Shaping a minibinder for a bacterial acyltransferase

A phenylalanine sits in a helix near the start of the target, a bacterial acyltransferase. Proline, lysine, alanine and methionine keep it company there, and a nearby loop carries threonine, tyrosine and histidine. The binder is a 63-residue helical minibinder.

Target sequence: MPFKRAMLRQCGKKVIIGKGSDLTYHNITLGNHVSIGKNAMFMCTRAQIKVGDHVMFGPHVFMITGGHRTDVVGRYMDSVGNGEKLPENDKDIVIEGDNWIGANSIILKGVTIGKGAVVAAGAVVTKDVPPYSIVGGVPARVVKMRLSDEDITSHEKILHF

Starting binder sequence: GYEAMVAAIKNATPEELPAVLREYGVESREDLKEAKAYGAKYIEDPEDRRIVVQALEDYLARQ

Here is the predicted structure of the unmutated complex.
């Protein structure tokens, strides 16, 4: 329903939002050719999620831009309010385009998923993912490169990417 | 996008509102109920939420 797409901060063409997905719509930018699988949860109350073009999200992908301070001595963590957060506690997530984000993966605050990268199903991504890498595991690590350097050059030339 | 939709709903006359909503895929009674639920849940700005939800409620009452 175009109404759902209209609630996004920005939305390109050919966008599908899977049933049961719970998104912080006003802080999410989606490019062209983005599919979000069933039951996704993108929580971005105090920062943005920016998704480029040609991105496939599997079902049950969880993304969160927020965190809490863990460094305040003498106070319970839930007593430290939003006005006391450090800059690193709320940081944007960026997904640069031509990505496959596997089912049941988790992407944490401040992460950039480099162009052409793949996140394996079930991965917990705590740090930036290099372009054209395939990452997996908990915490996610590079498993291999998707394409050789030569193939990357050809790929980008053909697509003007 | 969001700003264009809110502006279109806000500025629509009662005669124009059905066509504005149809542009956003809101035509049937079921569409109106769904759009109202999503608007109430996900529109963050209180004034925009009030404008959108009220417009949908008013049109739903005419169905």

All structures and binding changes here are computed predictions, and none has been checked by measurement. Each mutant is made from the best design so far, called the baseline, and compared with it. The first baseline is the starting binder, which cannot be placed reliably on the target.

Which direction does predicted binding move with G25M? Downward. Binder G25 lies in a loop, and neither version of the binder settles on the target, so there are no contacts to compare. Glycine allows backbone turns that other residues find difficult, and this loop may need that freedom.

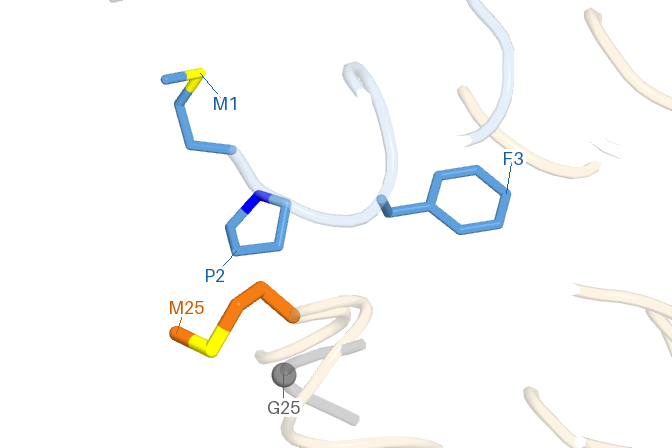
G25M near target M1, P2 and F3, with the old side chain in gray, the new one in orange and target residues in blue. Throughout, dashed lines are the polar contacts of just the one model drawn; the discussion ignores those that don't recur across predictions.

Is Y42G predicted to be affinity-enhancing, affinity-reducing or affinity-neutral? Affinity-reducing. The replacement takes a large aromatic ring from the binder's third helix and leaves a residue that supports helices poorly. Either could matter, but without a dependable placement the cause stays open. Y42 is kept.

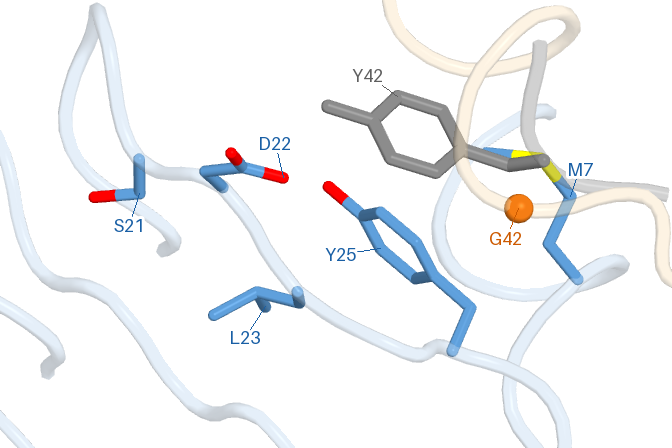
Y42G with target M7, S21, D22, L23 and Y25.

Does M5E/K41R help, hurt or leave modelled binding unchanged? It hurts. M5E puts a charge in place of a nonpolar side chain in the first helix, while K41R preserves a positive charge in the third. The first is the more drastic chemistry, but the two arrive together and no reliable contacts separate their effects.

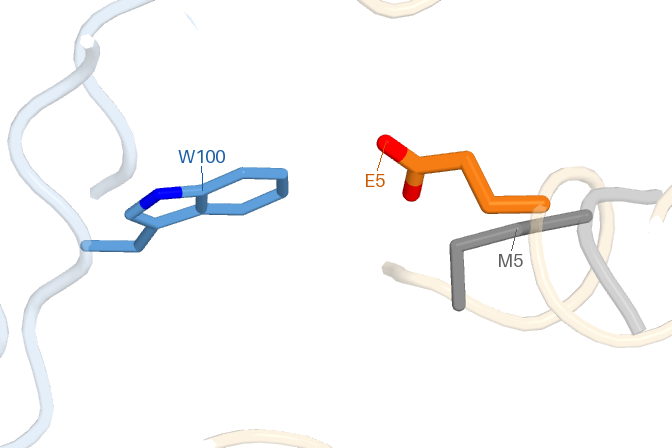
M5E near target W100, with the old binder laid onto the new pose.

True or false: G1N/L56M weakens predicted binding? True, it is expected to become weaker. The binder's first residue gains a polar side chain, and a branched leucine in the fourth helix becomes a flexible methionine. The binder still finds no definite position, and neither replacement can be blamed alone. The pair is dropped.

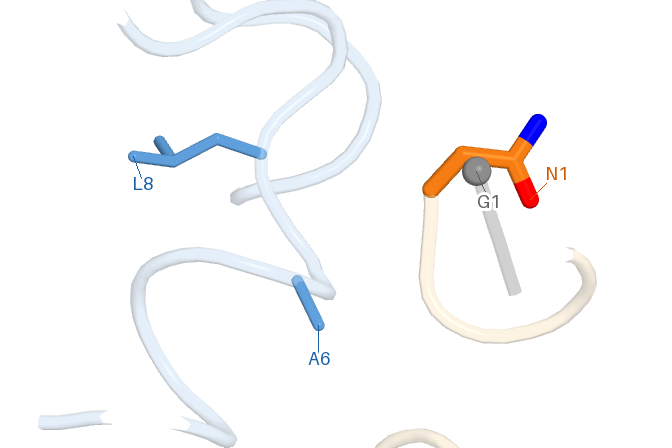
G1N near target A6 and L8, with the old binder superimposed on the new pose.

Does Y2Q/I43A give better predicted affinity than the baseline has? No, poorer. The first helix loses an aromatic ring, and the loop after the third helix loses most of a branched side chain. Less nonpolar bulk could affect either the binder's fold or its fit to the target, but the complex is too uncertain to tell.

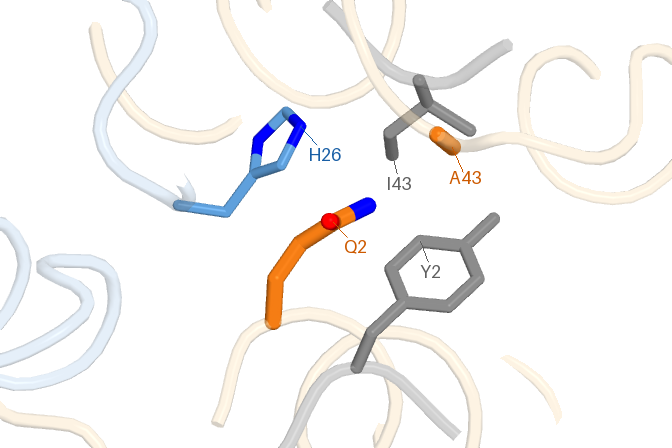
Y2Q/I43A with target H26, the old binder laid onto the new pose.

Which way does computed binding move with A35F? Downward. A small alanine in the third helix becomes a bulky phenylalanine, with no trustworthy interface before or after. The position may lack room for a ring, though no contacts confirm this. Alanine stays.

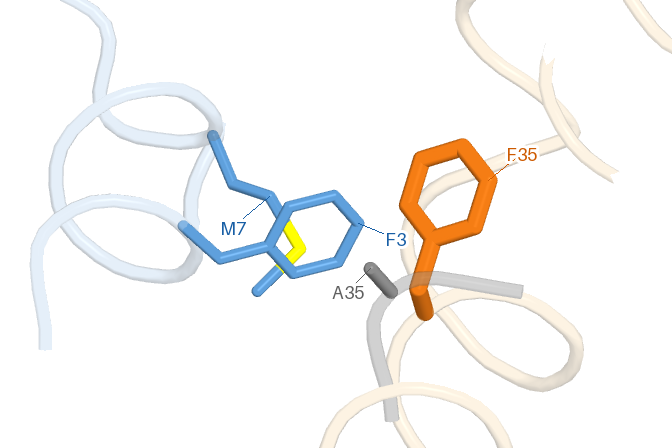
A35F beside target F3 and M7, with the old binder overlaid on the new pose.

Where does G25V fall in the predictions: affinity-enhancing, affinity-reducing or affinity-neutral? Affinity-reducing. The binder's placement remains unresolved. Both methionine and valine now fare worse than glycine at this loop position, which suggests that the loop has trouble accepting a side chain here.

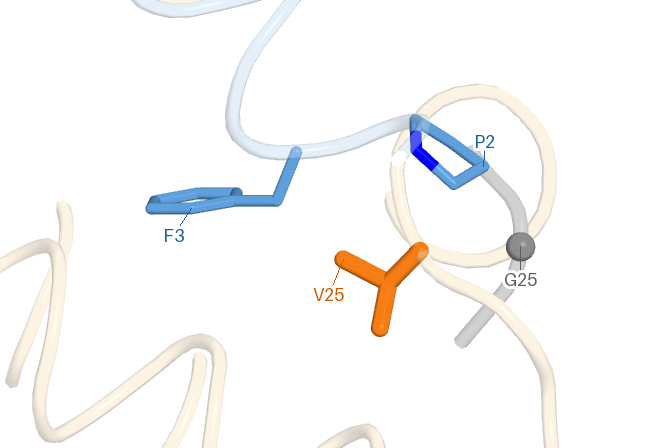
G25V beside target P2 and F3.

How does L56F rate for predicted binding: helpful, harmful or neutral? Neutral. An aromatic ring seems to be tolerated in place of leucine in the fourth helix, but it gives the binder no defined seat on the target. The starting sequence remains the baseline.

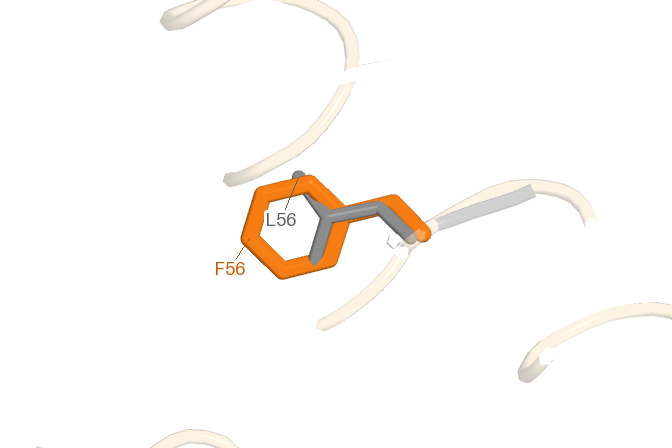
L56F, with the old binder laid onto the new pose and no target residue close enough to draw.

True or false: E34F makes the design a weaker binder in the model? False, it is predicted to become stronger. With glutamate at this third-helix position, the binder has no settled placement. With phenylalanine it has one, and the new ring rests against target F3, M7 and Y25. Those aromatic and sulfur-containing side chains form a largely nonpolar patch, which probably accepts a ring more readily than a carboxylate that would have to shed water. E34F is carried forward into the new baseline.

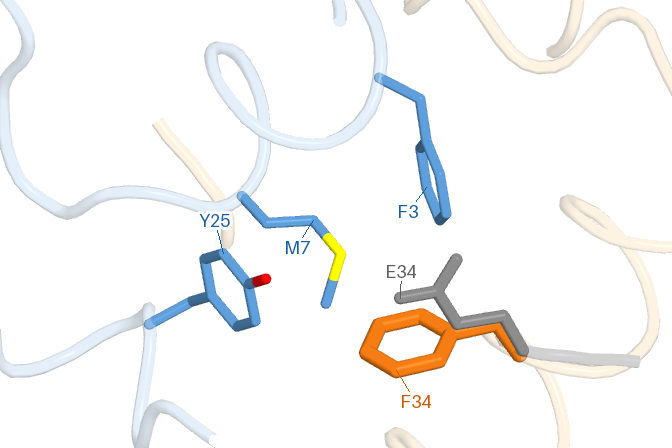
E34F with target F3, M7 and Y25, the old binder superimposed on the new pose.

Does G1N/K36L improve on the baseline's predicted affinity? No, it is far poorer. In the baseline, binder G1 only grazes target A6, L8 and R9, and binder K36, in the third helix, makes no consistent contact with the target. The mutant loses its defined placement altogether. Such sparse contacts do not explain so large a fall, and the loss cannot be assigned to either replacement. Neither is kept.

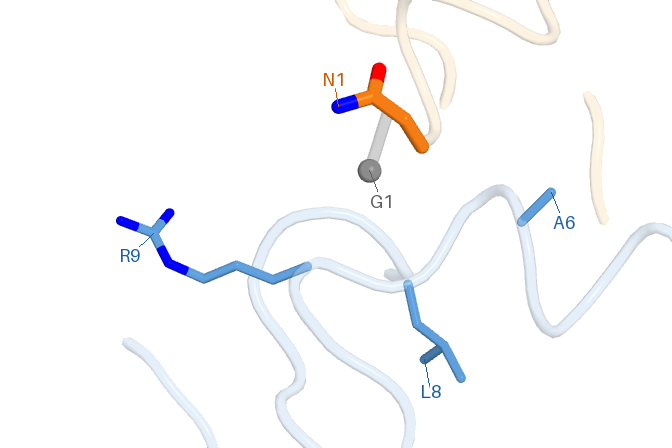
G1N beside target A6, L8 and R9.

In which direction does D31I send modelled binding? Sharply downward. Binder D31, in the third helix, lies against target F3, whereas the isoleucine mutant can no longer be positioned with confidence. A nonpolar residue might seem a natural neighbour for that ring, but aspartate may supply something else, such as a compact shape or polar interactions that steady this part of the binder. D31 stays.

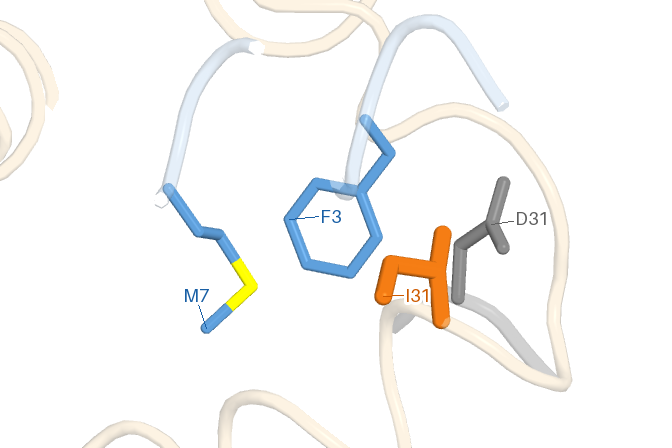
D31I near target F3 and M7, with the mutant laid onto the earlier design's pose.

Is Y24F expected to enhance affinity, reduce it or be neutral? It is about neutral. At this position in the second helix, tyrosine and phenylalanine both lean on target A6, so the ring appears sufficient for that contact without its hydroxyl. A backbone hydrogen bond also appears between binder Y2 and target M7, with no clear overall gain. The baseline keeps Y24.

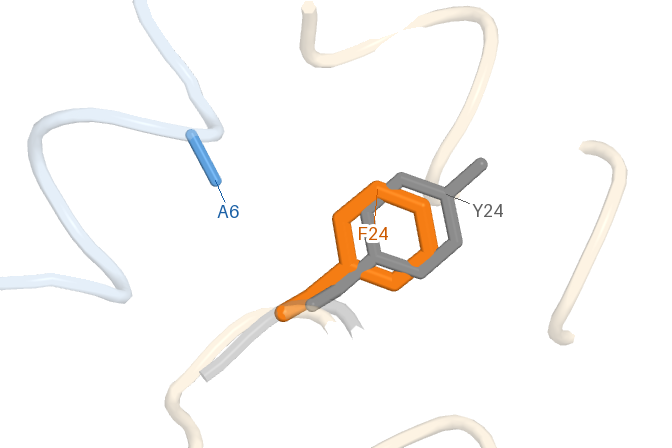
Y24F beside target A6.

Does Y2I help, hurt or make no difference to predicted binding? It hurts. Binder Y2, in the first helix, forms a backbone hydrogen bond with target A6 and nestles against target M7 and H26. With isoleucine, the arrangement of the complex becomes uncertain. Isoleucine has the same backbone groups, so the likely loss is the broad ring, which may help hold the backbone in place. The replacement is discarded.

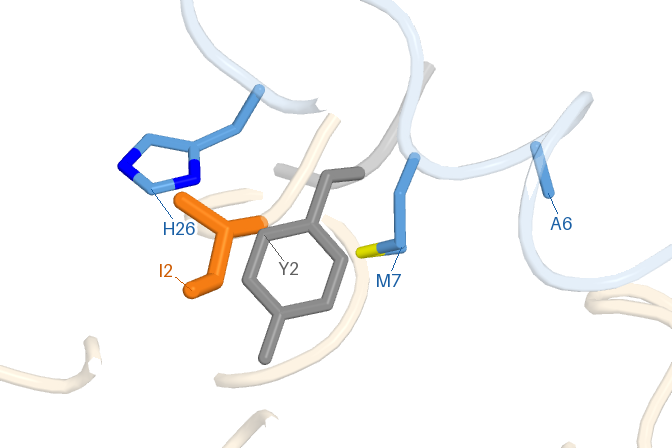
Y2I with target A6, M7 and H26.

True or false: M5D is predicted to weaken binding? True, and by a wide margin. Binder M5, in the first helix, touches target F3, and the aspartate mutant has no reliable placement. A short, negatively charged side chain is probably a poor partner for that nonpolar ring. The earlier M5E/K41R result agrees, although it does not isolate position 5. The baseline is unchanged.

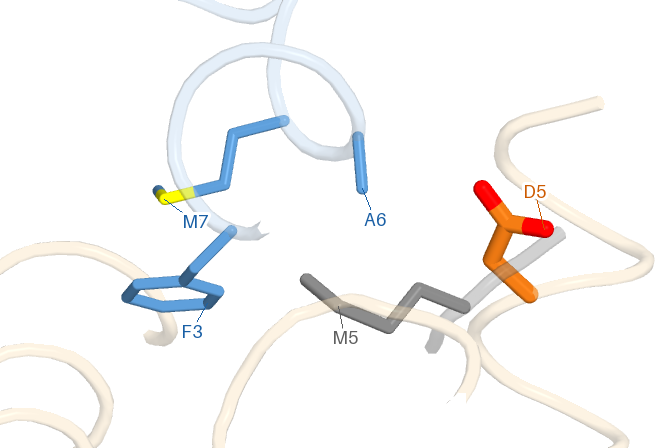
M5D near target F3, A6 and M7, with the mutant overlaid on the earlier design's pose.

Does M5I give better computed affinity than the baseline has? Yes, far better. Where methionine meets only target F3, isoleucine fits against target F3, A6 and M7. Elsewhere, binder D31 loses its contact with target F3. Isoleucine keeps the position nonpolar but is branched and less flexible, which plausibly gives a snugger fit along this face of the target helix. M5I joins E34F in the baseline.

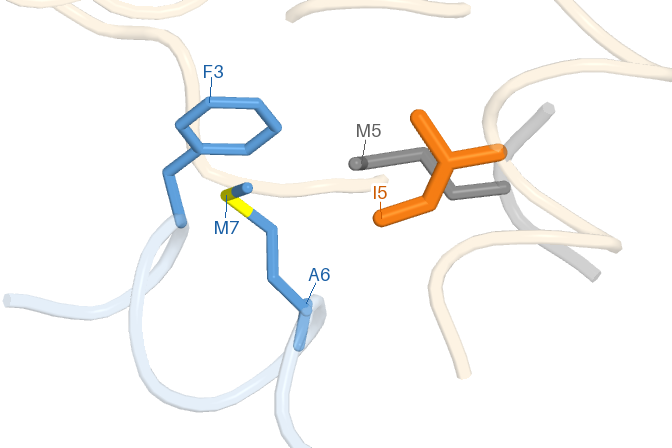
M5I with target F3, A6 and M7.

Which direction does predicted binding take with G1N/E3F? Upward. Binder G1 only brushes target A6, M7 and L8, whereas N1 forms backbone-to-backbone hydrogen bonds with target A6 and L8. Binder E3, in the first helix, has no lasting target contact, whereas the phenylalanine replacing it lies against target H26.

Other contacts shift as well. Binder Y2 gains a backbone hydrogen bond with target M7 and gives up its contact with target H26, while target F3 regains binder D31 and loses binder F34. The gain may come from better backbone pairing, from the new ring beside the histidine, or from both. G1N also occurs in two unfavorable pairs and is never tested alone, so neither replacement takes sole credit. Both enter the baseline.

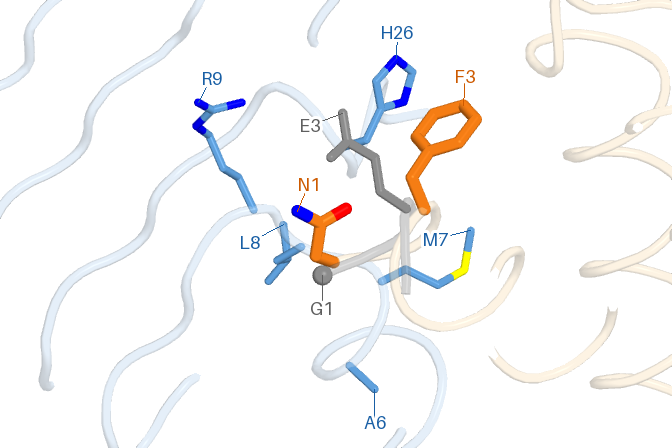
G1N/E3F with target A6, M7, L8, R9 and H26.

Is Y24F/V26E modelled as affinity-enhancing, affinity-reducing or affinity-neutral? Strongly affinity-reducing. In the baseline, binder Y24 touches target A6, and binder V26, in the following loop, touches target F3. The mutant has no dependable placement. Since Y24F alone is about neutral on an earlier baseline, suspicion falls on V26E, which would bring a charge up to the target's ring, though a joint effect remains possible. The pair is dropped.

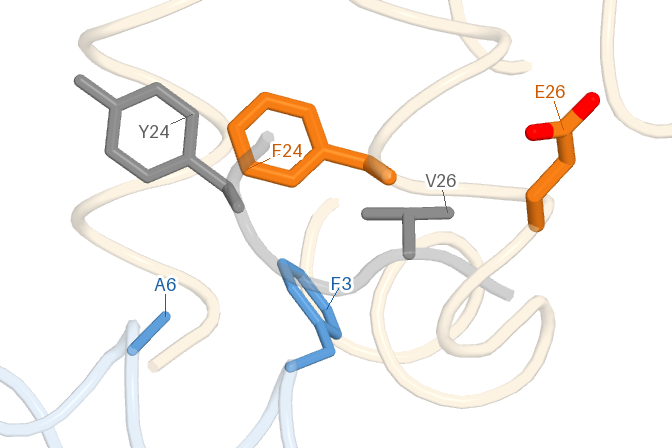
Y24F/V26E near target F3 and A6, with the mutant laid onto the earlier design's pose.

On this baseline, does G25V help, hurt or leave expected binding unchanged? It hurts. Binder G25 makes a backbone-to-backbone hydrogen bond with target F3. Valine instead rests against target P2, and binder I5 loses contact with target A6. As the earlier replacements here suggest, the loop may need a shape that glycine adopts most easily, and in this complex that shape seems to support the hydrogen bond. G25 stays.

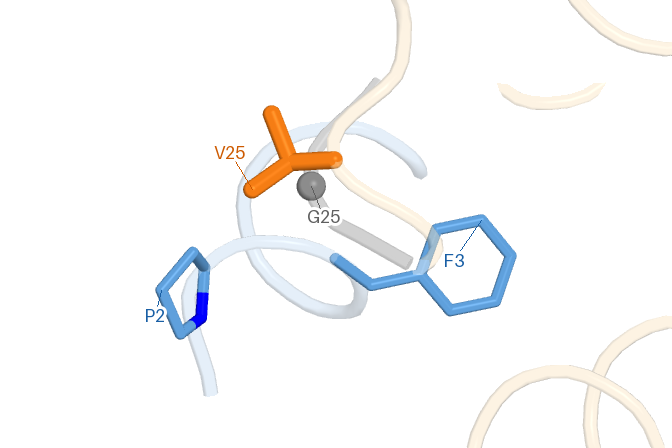
G25V with target P2 and F3.

True or false: D31T makes predicted binding weaker? True, much weaker. Threonine touches target F3 just as aspartate does, while binder F34 gains contact with target F3 and loses it with target K4. These modest shifts do not explain the size of the drop. Both threonine and isoleucine remove the negative charge and branch close to the backbone, so either feature could underlie their poor showing at position 31. Aspartate is kept.

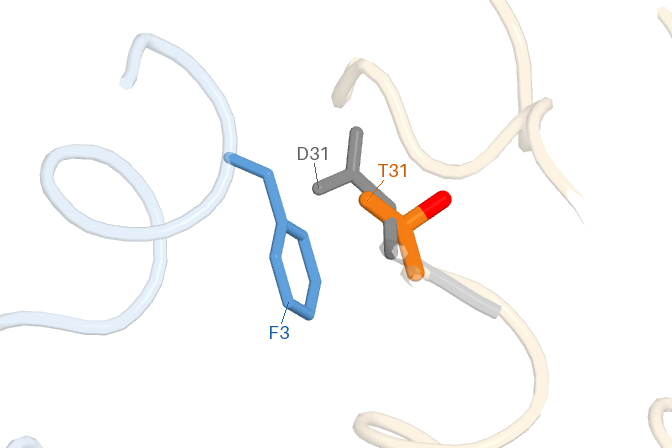
D31T beside target F3.

The best design overall is G1N/E3F/M5I/E34F. It is predicted to bind far better than the starting sequence, and its interface is modelled with confidence.

Final binder sequence: NYFAIVAAIKNATPEELPAVLREYGVESREDLKFAKAYGAKYIEDPEDRRIVVQALEDYLARQ

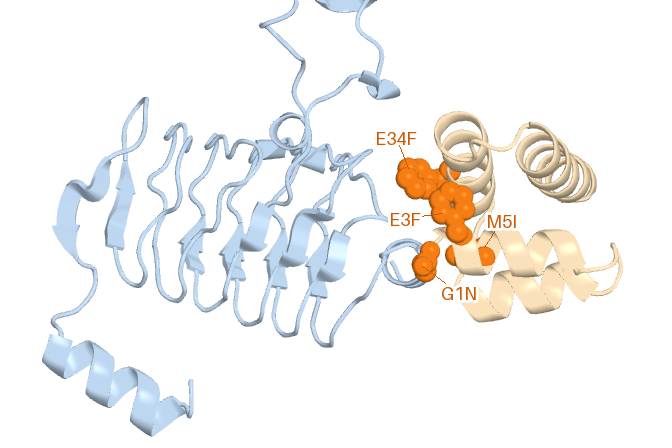
The whole final complex, with the target in pale blue, the binder in pale orange and the side chains that differ from the start as orange spheres.

The predictions favor a binder that covers the target's opening helix with well-fitted, mostly nonpolar side chains. Target F3 is surrounded by binder I5, V26, D31 and A35, while binder I5 and Y24 meet target A6 and binder E27 lies against target P2. The clearest gains come from a branched nonpolar residue at binder position 5 and an aromatic ring at position 34, which finally touches target K4, M7 and Y25. Either tyrosine or phenylalanine serves at binder position 24.

Aromatic residues also cover the neighbouring target loop. Binder F3 meets target H26, and binder Y42 meets target T24 and H26. Binder Y38, which is never varied, rests against target M7, Y25 and H26, and it hydrogen-bonds to the backbone of Y25 and H26 and to the histidine side chain. Backbone pairing completes the interface, linking binder N1 to target A6 and L8, binder Y2 to target M7, and binder G25 to target F3.

Within the binder, the predictions favor keeping tyrosine at positions 2 and 42, glycine at 25, aspartate at 31 and a small residue at 35. They argue against negative charge at position 5 and probably 26, bulky side chains at 25 and 35, and isoleucine or threonine at 31.